# An antibody Fv against a Rhodobacterales succinate dehydrogenase

The target is a Rhodobacterales protein annotated as succinate dehydrogenase, and the sequence may represent a single domain. The site combines largely nonpolar helical surface with a proline-rich loop and the C-terminal tail.

Target sequence: MSLRAAPLLLLLLAACDVNPADLVARQAAKSVVRPIVVEKLPGVPPDLVTECLIDNMSAAEISTIAQEAATGISPRSTEIVVATAQRPKAIECITREGLPLILNG

Starting Fv: VH: EVQLVQSGAEVKKPGESLKISCKGSGYILFFYLIGWVRQMPGKGLEWMGIIYMYDGRTRYSPSFQGQVTISADKSITTAYLQWSSLKASDTAMYYCARRPLFRYGEKEQLWGQGTLVTVSS VL: DIVMTQTPLSSPVTLGQPASISCRSSQSLLNSNGKEPLSWLQQRPGQPPRLLIYEASNRYSGVPDRFSGSGAGTDFTLKISRVEAEDVGVYYCMQDRVVPTTFGGGTKVEIK

The two are predicted to dock like this:
Amino acid sequence: MSLRAAPLLLLLLAACDVNPADLVARQAAKSVVRPIVVEKLPGVPPDLVTECLIDNMSAAEISTIAQEAATGISPRSTEIVVATAQRPKAIECITREGLPLILNG
Amino acid sequence: EVQLVQSGAEVKKPGESLKISCKGSGYILFFYLIGWVRQMPGKGLEWMGIIYMYDGRTRYSPSFQGQVTISADKSITTAYLQWSSLKASDTAMYYCARRPLFRYGEKEQLWGQGTLVTVSS
Amino acid sequence: DIVMTQTPLSSPVTLGQPASISCRSSQSLLNSNGKEPLSWLQQRPGQPPRLLIYEASNRYSGVPDRFSGSGAGTDFTLKISRVEAEDVGVYYCMQDRVVPTTFGGGTKVEIK
Repeated sequence: MSLRAAPLLLLLLAACDVNPADLVARQAAKSVVRPIVVEKLPGVPPDLVTECLIDNMSAAEISTIAQEAATGISPRSTEIVVATAQRPKAIECITREGLPLILNG
Repeated sequence: EVQLVQSGAEVKKPGESLKISCKGSGYILFFYLIGWVRQMPGKGLEWMGIIYMYDGRTRYSPSFQGQVTISADKSITTAYLQWSSLKASDTAMYYCARRPLFRYGEKEQLWGQGTLVTVSS
Repeated sequence: DIVMTQTPLSSPVTLGQPASISCRSSQSLLNSNGKEPLSWLQQRPGQPPRLLIYEASNRYSGVPDRFSGSGAGTDFTLKISRVEAEDVGVYYCMQDRVVPTTFGGGTKVEIK
């Protein structure tokens, strides 16, 4: 039992090829991005969209947004979210991951 | 606030072409469908068709298939309804309506102010 | 196509009294997720339509609580508990279960 749990845990750690500070910044950025998505993009699945947006931000953009988790949301974070939502790769992520939820019209 | 703004009223003669517009203000129309609805004078609402803003795909009511063209210019967040040759029977109020792309949460539905099209000799 | 049949065509009511509008679909609107994509729209004189009720019974944001929707399957009802002067207009049901989207014929609510 413990041996099988240990390899699974090690595989998860090995698959997580990121700096721990980047994970903290990403989590903080989610707390800022999600309310902006709910406010500015009503009717989208906010968790899915937030993931797709953050996956298509630069590290500098994530760092900027993450700082506002403690200080309050500014127009700058809203600008980054809106700009990212217009990027072709972000739109592709959202429409691909959201395909089961898309209306047939 | 987000609004759908339609082009102004039109007075046309039979046989003329016409293209009317529906422009979204605010944030991205990629995650919405734009539908077109006809309301003939004193009559009810008739669905004409829709366009998916993210890929430009259209779907028409059978009654309007081949009678009109729905299109979009995604760079200016605008949908269009177009006739190649107007008939007097095209005299009506035309509305655009925005619906969310996804089956999620509250179903926001916004309507444009309408475009009155009058076709007469 | 799903045919939407509304009754009555006209509903003259005394100010402050209730109004009730019926909508019947030619086939069930029940989706596999347990919801009916049936909406109610209000069109005041000279204005575009606006959403009142979505998914048969959910009041859209900002709609007064005197408006309520009920029903399931093929039979749906919009009720106005106390009609006010601002409620004058034409009311439509609308289905989004299948393409093409279709509307009921409309019900005119007016003060007598």

All structures and effects described here are predictions, and none rests on measurement. Residues are numbered sequentially along each chain, without an antibody numbering scheme.

At the outset, heavy-chain CDR-H3 touches both the target loop, at V44 to P46, and the tail, at L101 to L103. CDR-H1 lies against the helices, while CDR-H2 and light-chain CDR-L3 reach the end of the tail. Each step mutates the parent sequence, meaning the best design so far, and is judged against it.

## 1. Heavy-chain Y54H + G105S

Computed binding goes up with heavy-chain Y54H + G105S. The smaller histidine ring rests on target T95 as the tyrosine did, and serine grazes target G43 where glycine had no stable contact. Heavy-chain E108 gains target P42 and light-chain V99 gains target N104, while heavy-chain Y27 leaves target V82. Either mutation may be responsible, and both are carried forward.

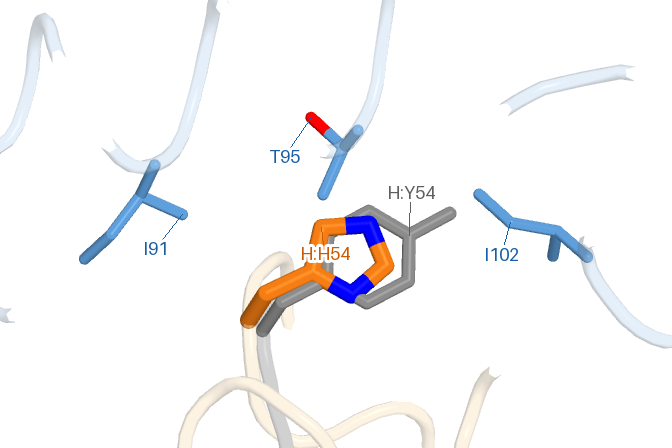
Heavy-chain Y54H, with the old side chain in gray, the new one in orange, and target I91, T95 and I102 in blue. The close-ups each come from a single predicted structure, whose polar contacts are dashed; the text follows the consensus of the predictions, so the two can differ.

## 2. Heavy-chain Y52L + Y104F

Heavy-chain Y52L + Y104F ranks far worse and is set aside. In the parent sequence, heavy-chain Y52 hydrogen-bonds to the backbone of target L103, and heavy-chain Y104 covers target V44, P45 and P46. Leucine cannot make that bond, while phenylalanine keeps the ring but lacks the hydroxyl. Either loss could matter, but the variant has no reliable pose to inspect.

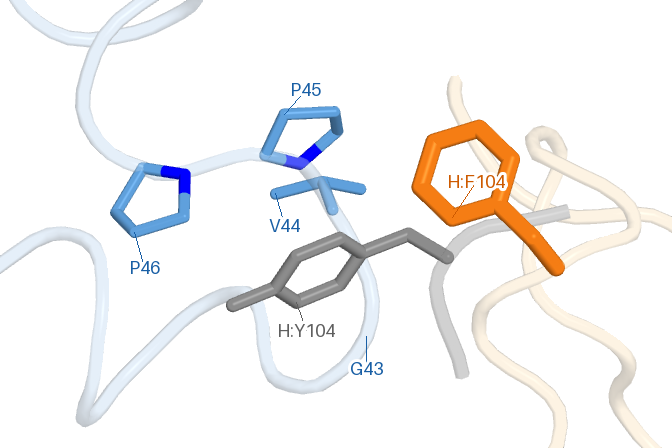
Heavy-chain Y104F beside target G43 to P46.

## 3. Heavy-chain F102H + Y104M

The modelled interface deteriorates sharply with heavy-chain F102H + Y104M. Heavy-chain F102 normally occupies a nonpolar patch formed by target V44, P45, I94, G98, L101 and I102. Histidine is probably too polar there, and methionine takes a flat ring away from the target prolines. The variant cannot be placed with confidence, and the parent sequence stands.

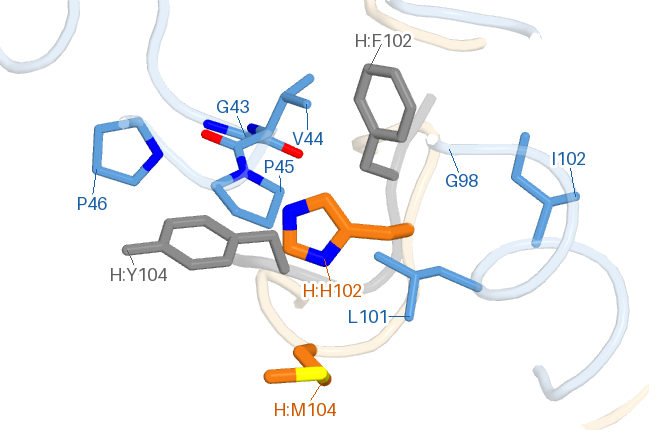
Heavy-chain F102H + Y104M among target V44, P45, P46, G98, L101 and I102.

## 4. Heavy-chain L101A + Y104S

Heavy-chain L101A + Y104S is predicted to destabilize the complex severely and is dropped. The original leucine lies against target I102 and pairs its backbone with target L103, while the tyrosine covers the proline-rich loop. Shortening both side chains presumably sacrifices buried surface, although no dependable structure confirms this.

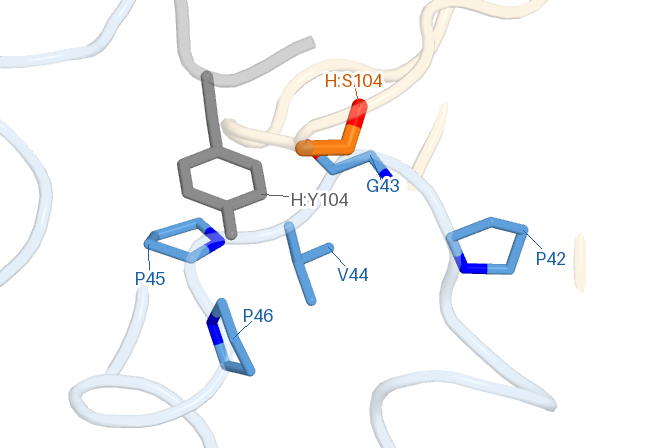
Heavy-chain Y104S, overlaid on the parent pose, with target P42 to P46.

## 5. Heavy-chain R103Q + light-chain V99T

By the score, heavy-chain R103Q + light-chain V99T is far inferior, so neither mutation is kept. Both original residues hold the tail through packing and backbone hydrogen bonds, the arginine bonding to target L101 and the valine to target N104. Glutamine is shorter and uncharged, and threonine puts a hydroxyl in place of a methyl group. The grip on the tail may suffer, but the new pose is uncertain.

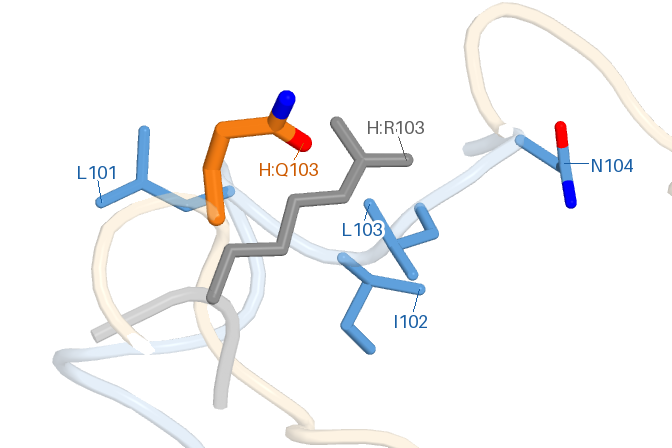
Heavy-chain R103Q along target L101 to N104.

## 6. Heavy-chain F30L + H54G

Computed binding goes down steeply with heavy-chain F30L + H54G, and the pair is discarded. In the parent sequence, the phenylalanine meets target Q86 and I91, and the histidine meets target T95. Removing both rings plausibly uncovers this helical surface, though the prediction settles on no clear arrangement.

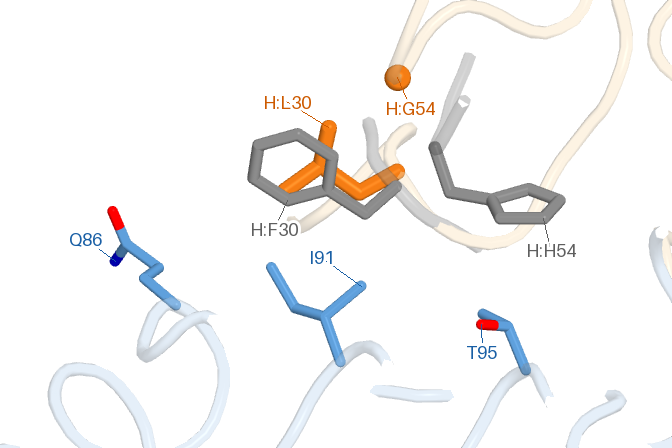
Heavy-chain F30L + H54G near target Q86, I91 and T95.

## 7. Heavy-chain R103Y + light-chain V98A

Heavy-chain R103Y + light-chain V98A ranks much worse, leaving the parent sequence unchanged. Tyrosine preserves the backbone bond to target L101 and the contact with target L103, but loses arginine's packing against target L101. Alanine gives up a faint contact with target N104. These small differences do not readily explain so large a fall.

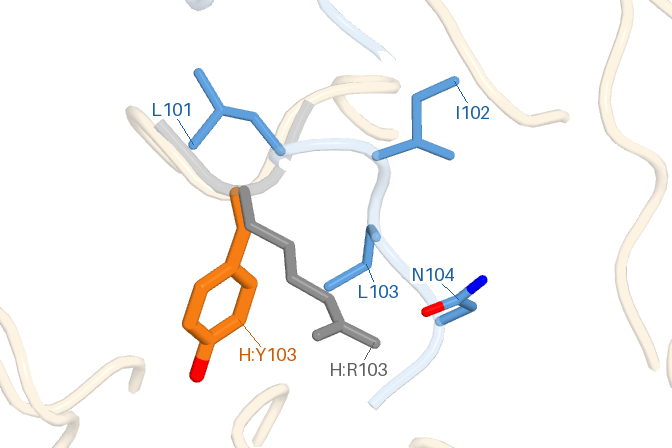
Heavy-chain R103Y beside target L101 to N104.

## 8. Heavy-chain R103I + light-chain V99N

With heavy-chain R103I + light-chain V99N, the modelled interface deteriorates greatly, and neither mutation is retained. A short, branched side chain replaces the flexible arginine along target L101 and L103, and a polar amide replaces the valine against target L103 to G105. A poorer fit to the tail is possible, but no trustworthy pose emerges.

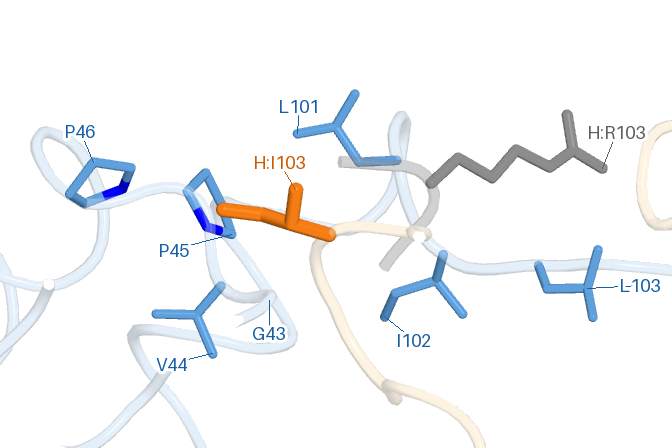
Heavy-chain R103I, superimposed on the parent pose, with target G43 to P46 and L101 to L103.

## 9. Heavy-chain I28G + light-chain D96N

Heavy-chain I28G + light-chain D96N is predicted to stabilize the complex and becomes the parent sequence. Glycine surrenders isoleucine's packing on target L41 and V82, only brushing the former. Nearby, heavy-chain Y27 gains target K40 and V82, and heavy-chain F31 trades target L41 for I91. Heavy-chain F30 and R103 lose their packing on target Q86 and L101, respectively.

Glycine may let CDR-H1 settle differently against the helices. However, asparagine removes a negative charge at the fringe of nonpolar target L103, which could also contribute.

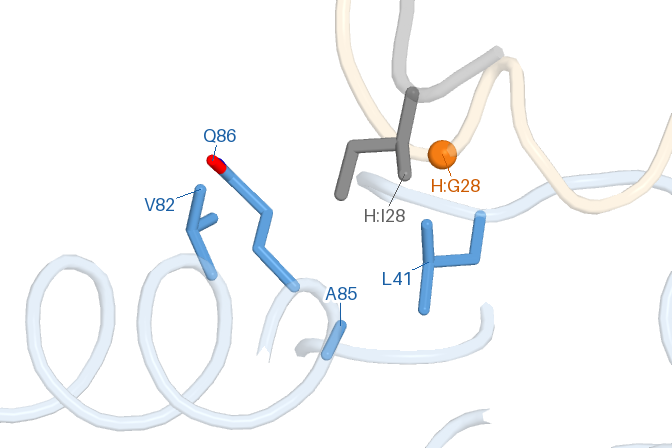
Heavy-chain I28G facing target L41, V82, A85 and Q86.

## 10. Heavy-chain G28Y + R59Q

Heavy-chain G28Y + R59Q is inferior by the score and is not adopted. Tyrosine spreads over target K40, L41, V82 and A85, while glutamine loses arginine's marginal touch on target G105. Elsewhere, heavy-chain Y27 leaves target K40, and target L103 loses both its hydrogen bond from heavy-chain Y52 and its contact with heavy-chain L33. These losses may outweigh the added packing.

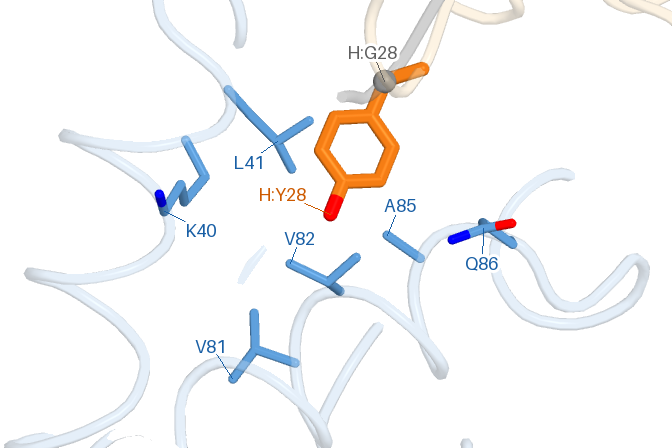
Heavy-chain G28Y with target K40, L41, V82 and A85.

## 11. Heavy-chain R57H + P100H

A large drop in computed binding follows heavy-chain R57H + P100H, so the parent sequence stays. The arginine only skims target I102, and the proline target G43, so direct contacts explain little. Proline restricts backbone rotation and may hold CDR-H3 in shape, an idea the variant's uncertain pose cannot test.

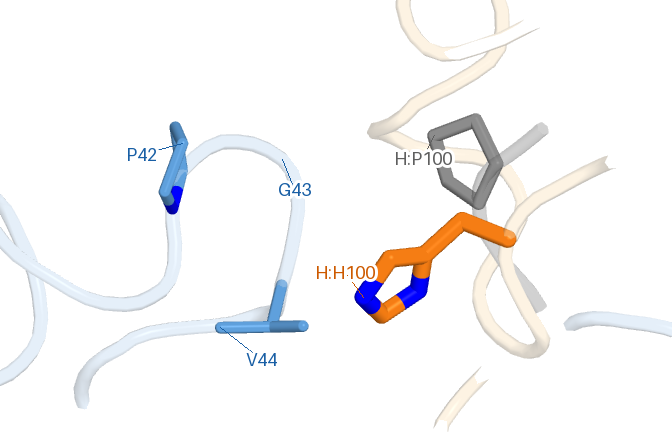
Heavy-chain P100H near target P42, G43 and V44.

## 12. Heavy-chain L33F + R59G

Heavy-chain L33F + R59G ranks far below the parent sequence and is dropped. The leucine sits against target L103, where a larger ring might crowd the tail. Glycine removes a side chain that scarcely reaches target G105 and could loosen the local backbone. Without a reliable pose, both explanations are tentative.

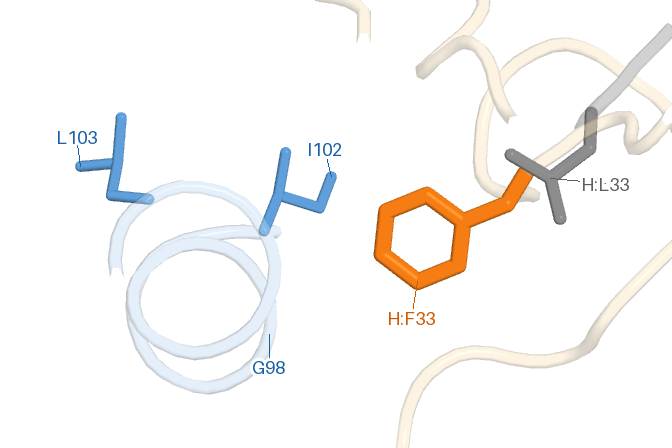
Heavy-chain L33F beside target G98, I102 and L103.

## 13. Heavy-chain L33I + R103L

Heavy-chain L33I + R103L is predicted to destabilize the complex strongly and is not kept. Both new side chains still touch target L103, and the new leucine retains the backbone bond to target L101 while also packing against it. What disappears is arginine's hydrogen bond to the backbone of target P100. This suggests that nonpolar contact alone does not replace the arginine, although the isoleucine may share the cost.

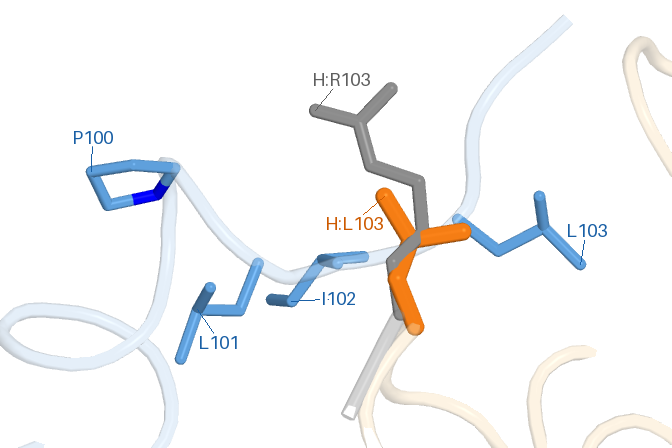
Heavy-chain R103L along target P100 to L103.

## 14. Heavy-chain Y27W + F102L

The modelled interface deteriorates severely with heavy-chain Y27W + F102L, and the parent sequence is retained. Tryptophan adds bulk where tyrosine meets target K40 and V82. Leucine is nonpolar but may be too small to span the target loop, helix and tail as phenylalanine does. The variant's placement remains unresolved.

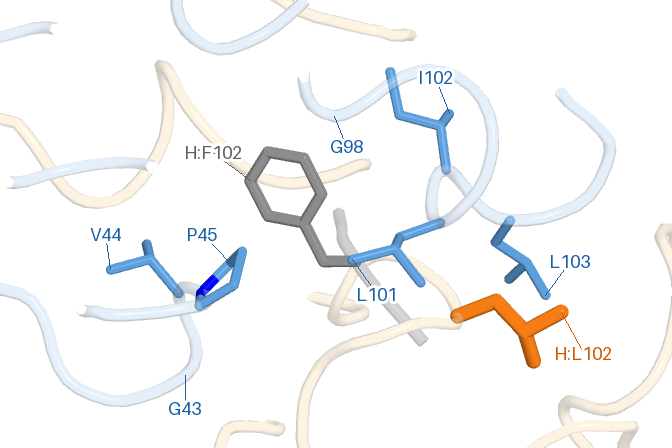
Heavy-chain F102L, laid onto the parent pose, amid target V44, P45, G98, L101 and I102.

## 15. Heavy-chain R103Y + light-chain V99Q

Heavy-chain R103Y + light-chain V99Q is far inferior by the score and is set aside. Tyrosine keeps the backbone pairing with target L101 but lacks the bond to target P100, echoing step 13. Glutamine exchanges valine's contacts on target L103 and N104 for packing and a hydrogen bond at G105, and heavy-chain L33 loses target L103. The new bond apparently fails to compensate.

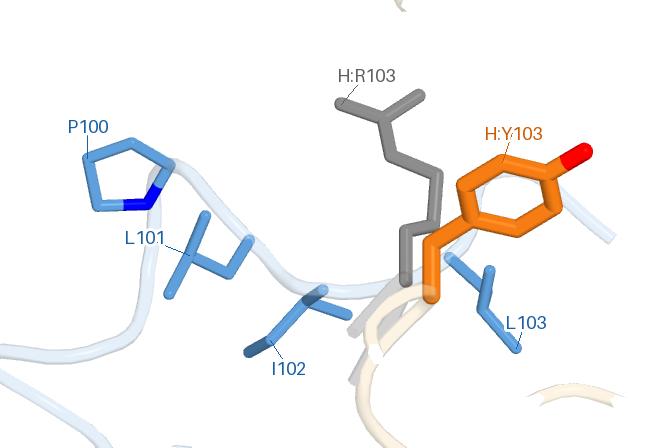
Heavy-chain R103Y with target P100 to L103.

## 16. Heavy-chain L101I + light-chain R97W

The modelled interface improves with heavy-chain L101I + light-chain R97W, and both mutations join the parent sequence. Isoleucine preserves the packing on target I102 and the backbone bond to target L103. Tryptophan only grazes target L103, whereas arginine also brushed N104, and heavy-chain L33 loses its contact with target L103.

These contacts do not account for the gain. One possibility is that β-branched isoleucine favors the extended backbone that pairs with the tail, but this step does not isolate it.

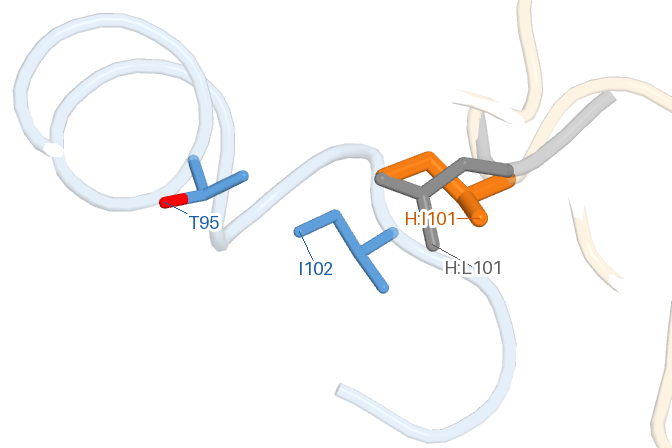
Heavy-chain L101I near target T95 and I102.

## 17. Heavy-chain R59T + light-chain V99Q

Computed binding goes down with heavy-chain R59T + light-chain V99Q, so neither is carried forward. Threonine rests on target G105, whereas arginine hardly reached target N104. Glutamine keeps valine's contact with target N104 and adds G105. The contacts leave the decline unexplained, but more packing at the tail's tip is evidently no guarantee of improvement.

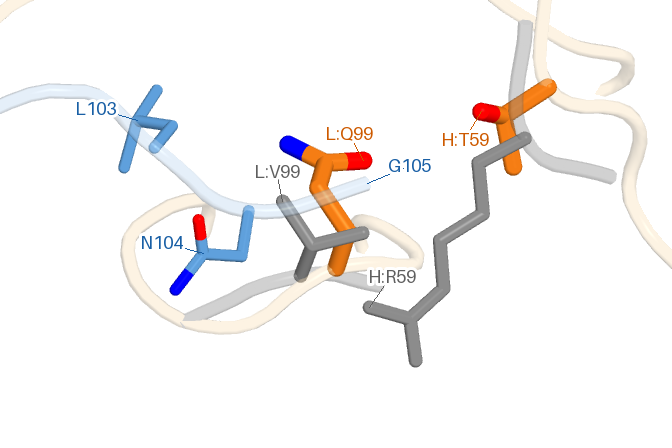
Heavy-chain R59T + light-chain V99Q around target L103, N104 and G105.

## 18. Heavy-chain G28L + S105N

Heavy-chain G28L + S105N ranks worse and is not retained. Glancing contacts become fuller ones, leucine on target L41 and asparagine on target G43. Yet heavy-chain Y27 loses target K40, as in step 10, which suggests that bulk at heavy-chain position 28 disturbs its neighbor.

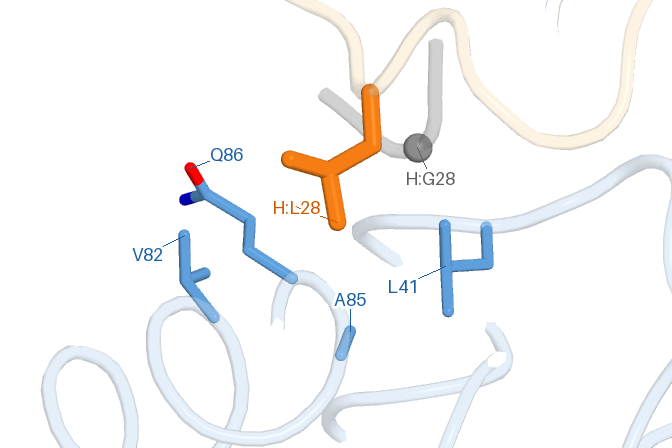
Heavy-chain G28L facing target L41, V82, A85 and Q86.

## The resulting design

The best design comes from step 16 and ranks far better than the start. It carries heavy-chain I28G + Y54H + L101I + G105S and light-chain D96N + R97W. Its interface is predicted with moderate confidence.

Final Fv: VH: EVQLVQSGAEVKKPGESLKISCKGSGYGLFFYLIGWVRQMPGKGLEWMGIIYMHDGRTRYSPSFQGQVTISADKSITTAYLQWSSLKASDTAMYYCARRPIFRYSEKEQLWGQGTLVTVSS VL: DIVMTQTPLSSPVTLGQPASISCRSSQSLLNSNGKEPLSWLQQRPGQPPRLLIYEASNRYSGVPDRFSGSGAGTDFTLKISRVEAEDVGVYYCMQNWVVPTTFGGGTKVEIK

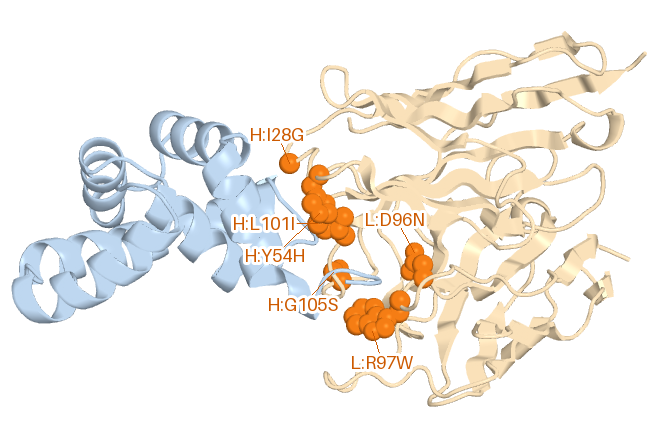
The final complex, with the target in pale blue, the Fv in pale orange, and side chains that differ from the start as orange spheres.

## What the target asks of a binder

Because the mutations come in pairs, preferences at single positions are inferences. The predictions favor an interface centered on heavy-chain CDR-H3, where positions 101 and 103 pair their backbones with the target tail. The favored heavy-chain side chains are isoleucine at 101 against target I102, phenylalanine at 102 in the central nonpolar patch, arginine at 103 along the tail, and tyrosine at 104 over the proline-rich loop.

Around this core, they favor aromatic heavy-chain Y27, F30 and F31 on the helices, with glycine at 28. Heavy-chain Y52 supplies a hydrogen bond to the tail's backbone, heavy-chain H54 covers target T95, and compact, nonpolar light-chain V99 meets target N104.

The predictions argue against shrinking the CDR-H3 anchors, making their nonpolar side chains polar, replacing heavy-chain P100 or R103, or adding bulk at heavy-chain position 28. They favor preserving the central packing and backbone bonds over adding contacts at the rim.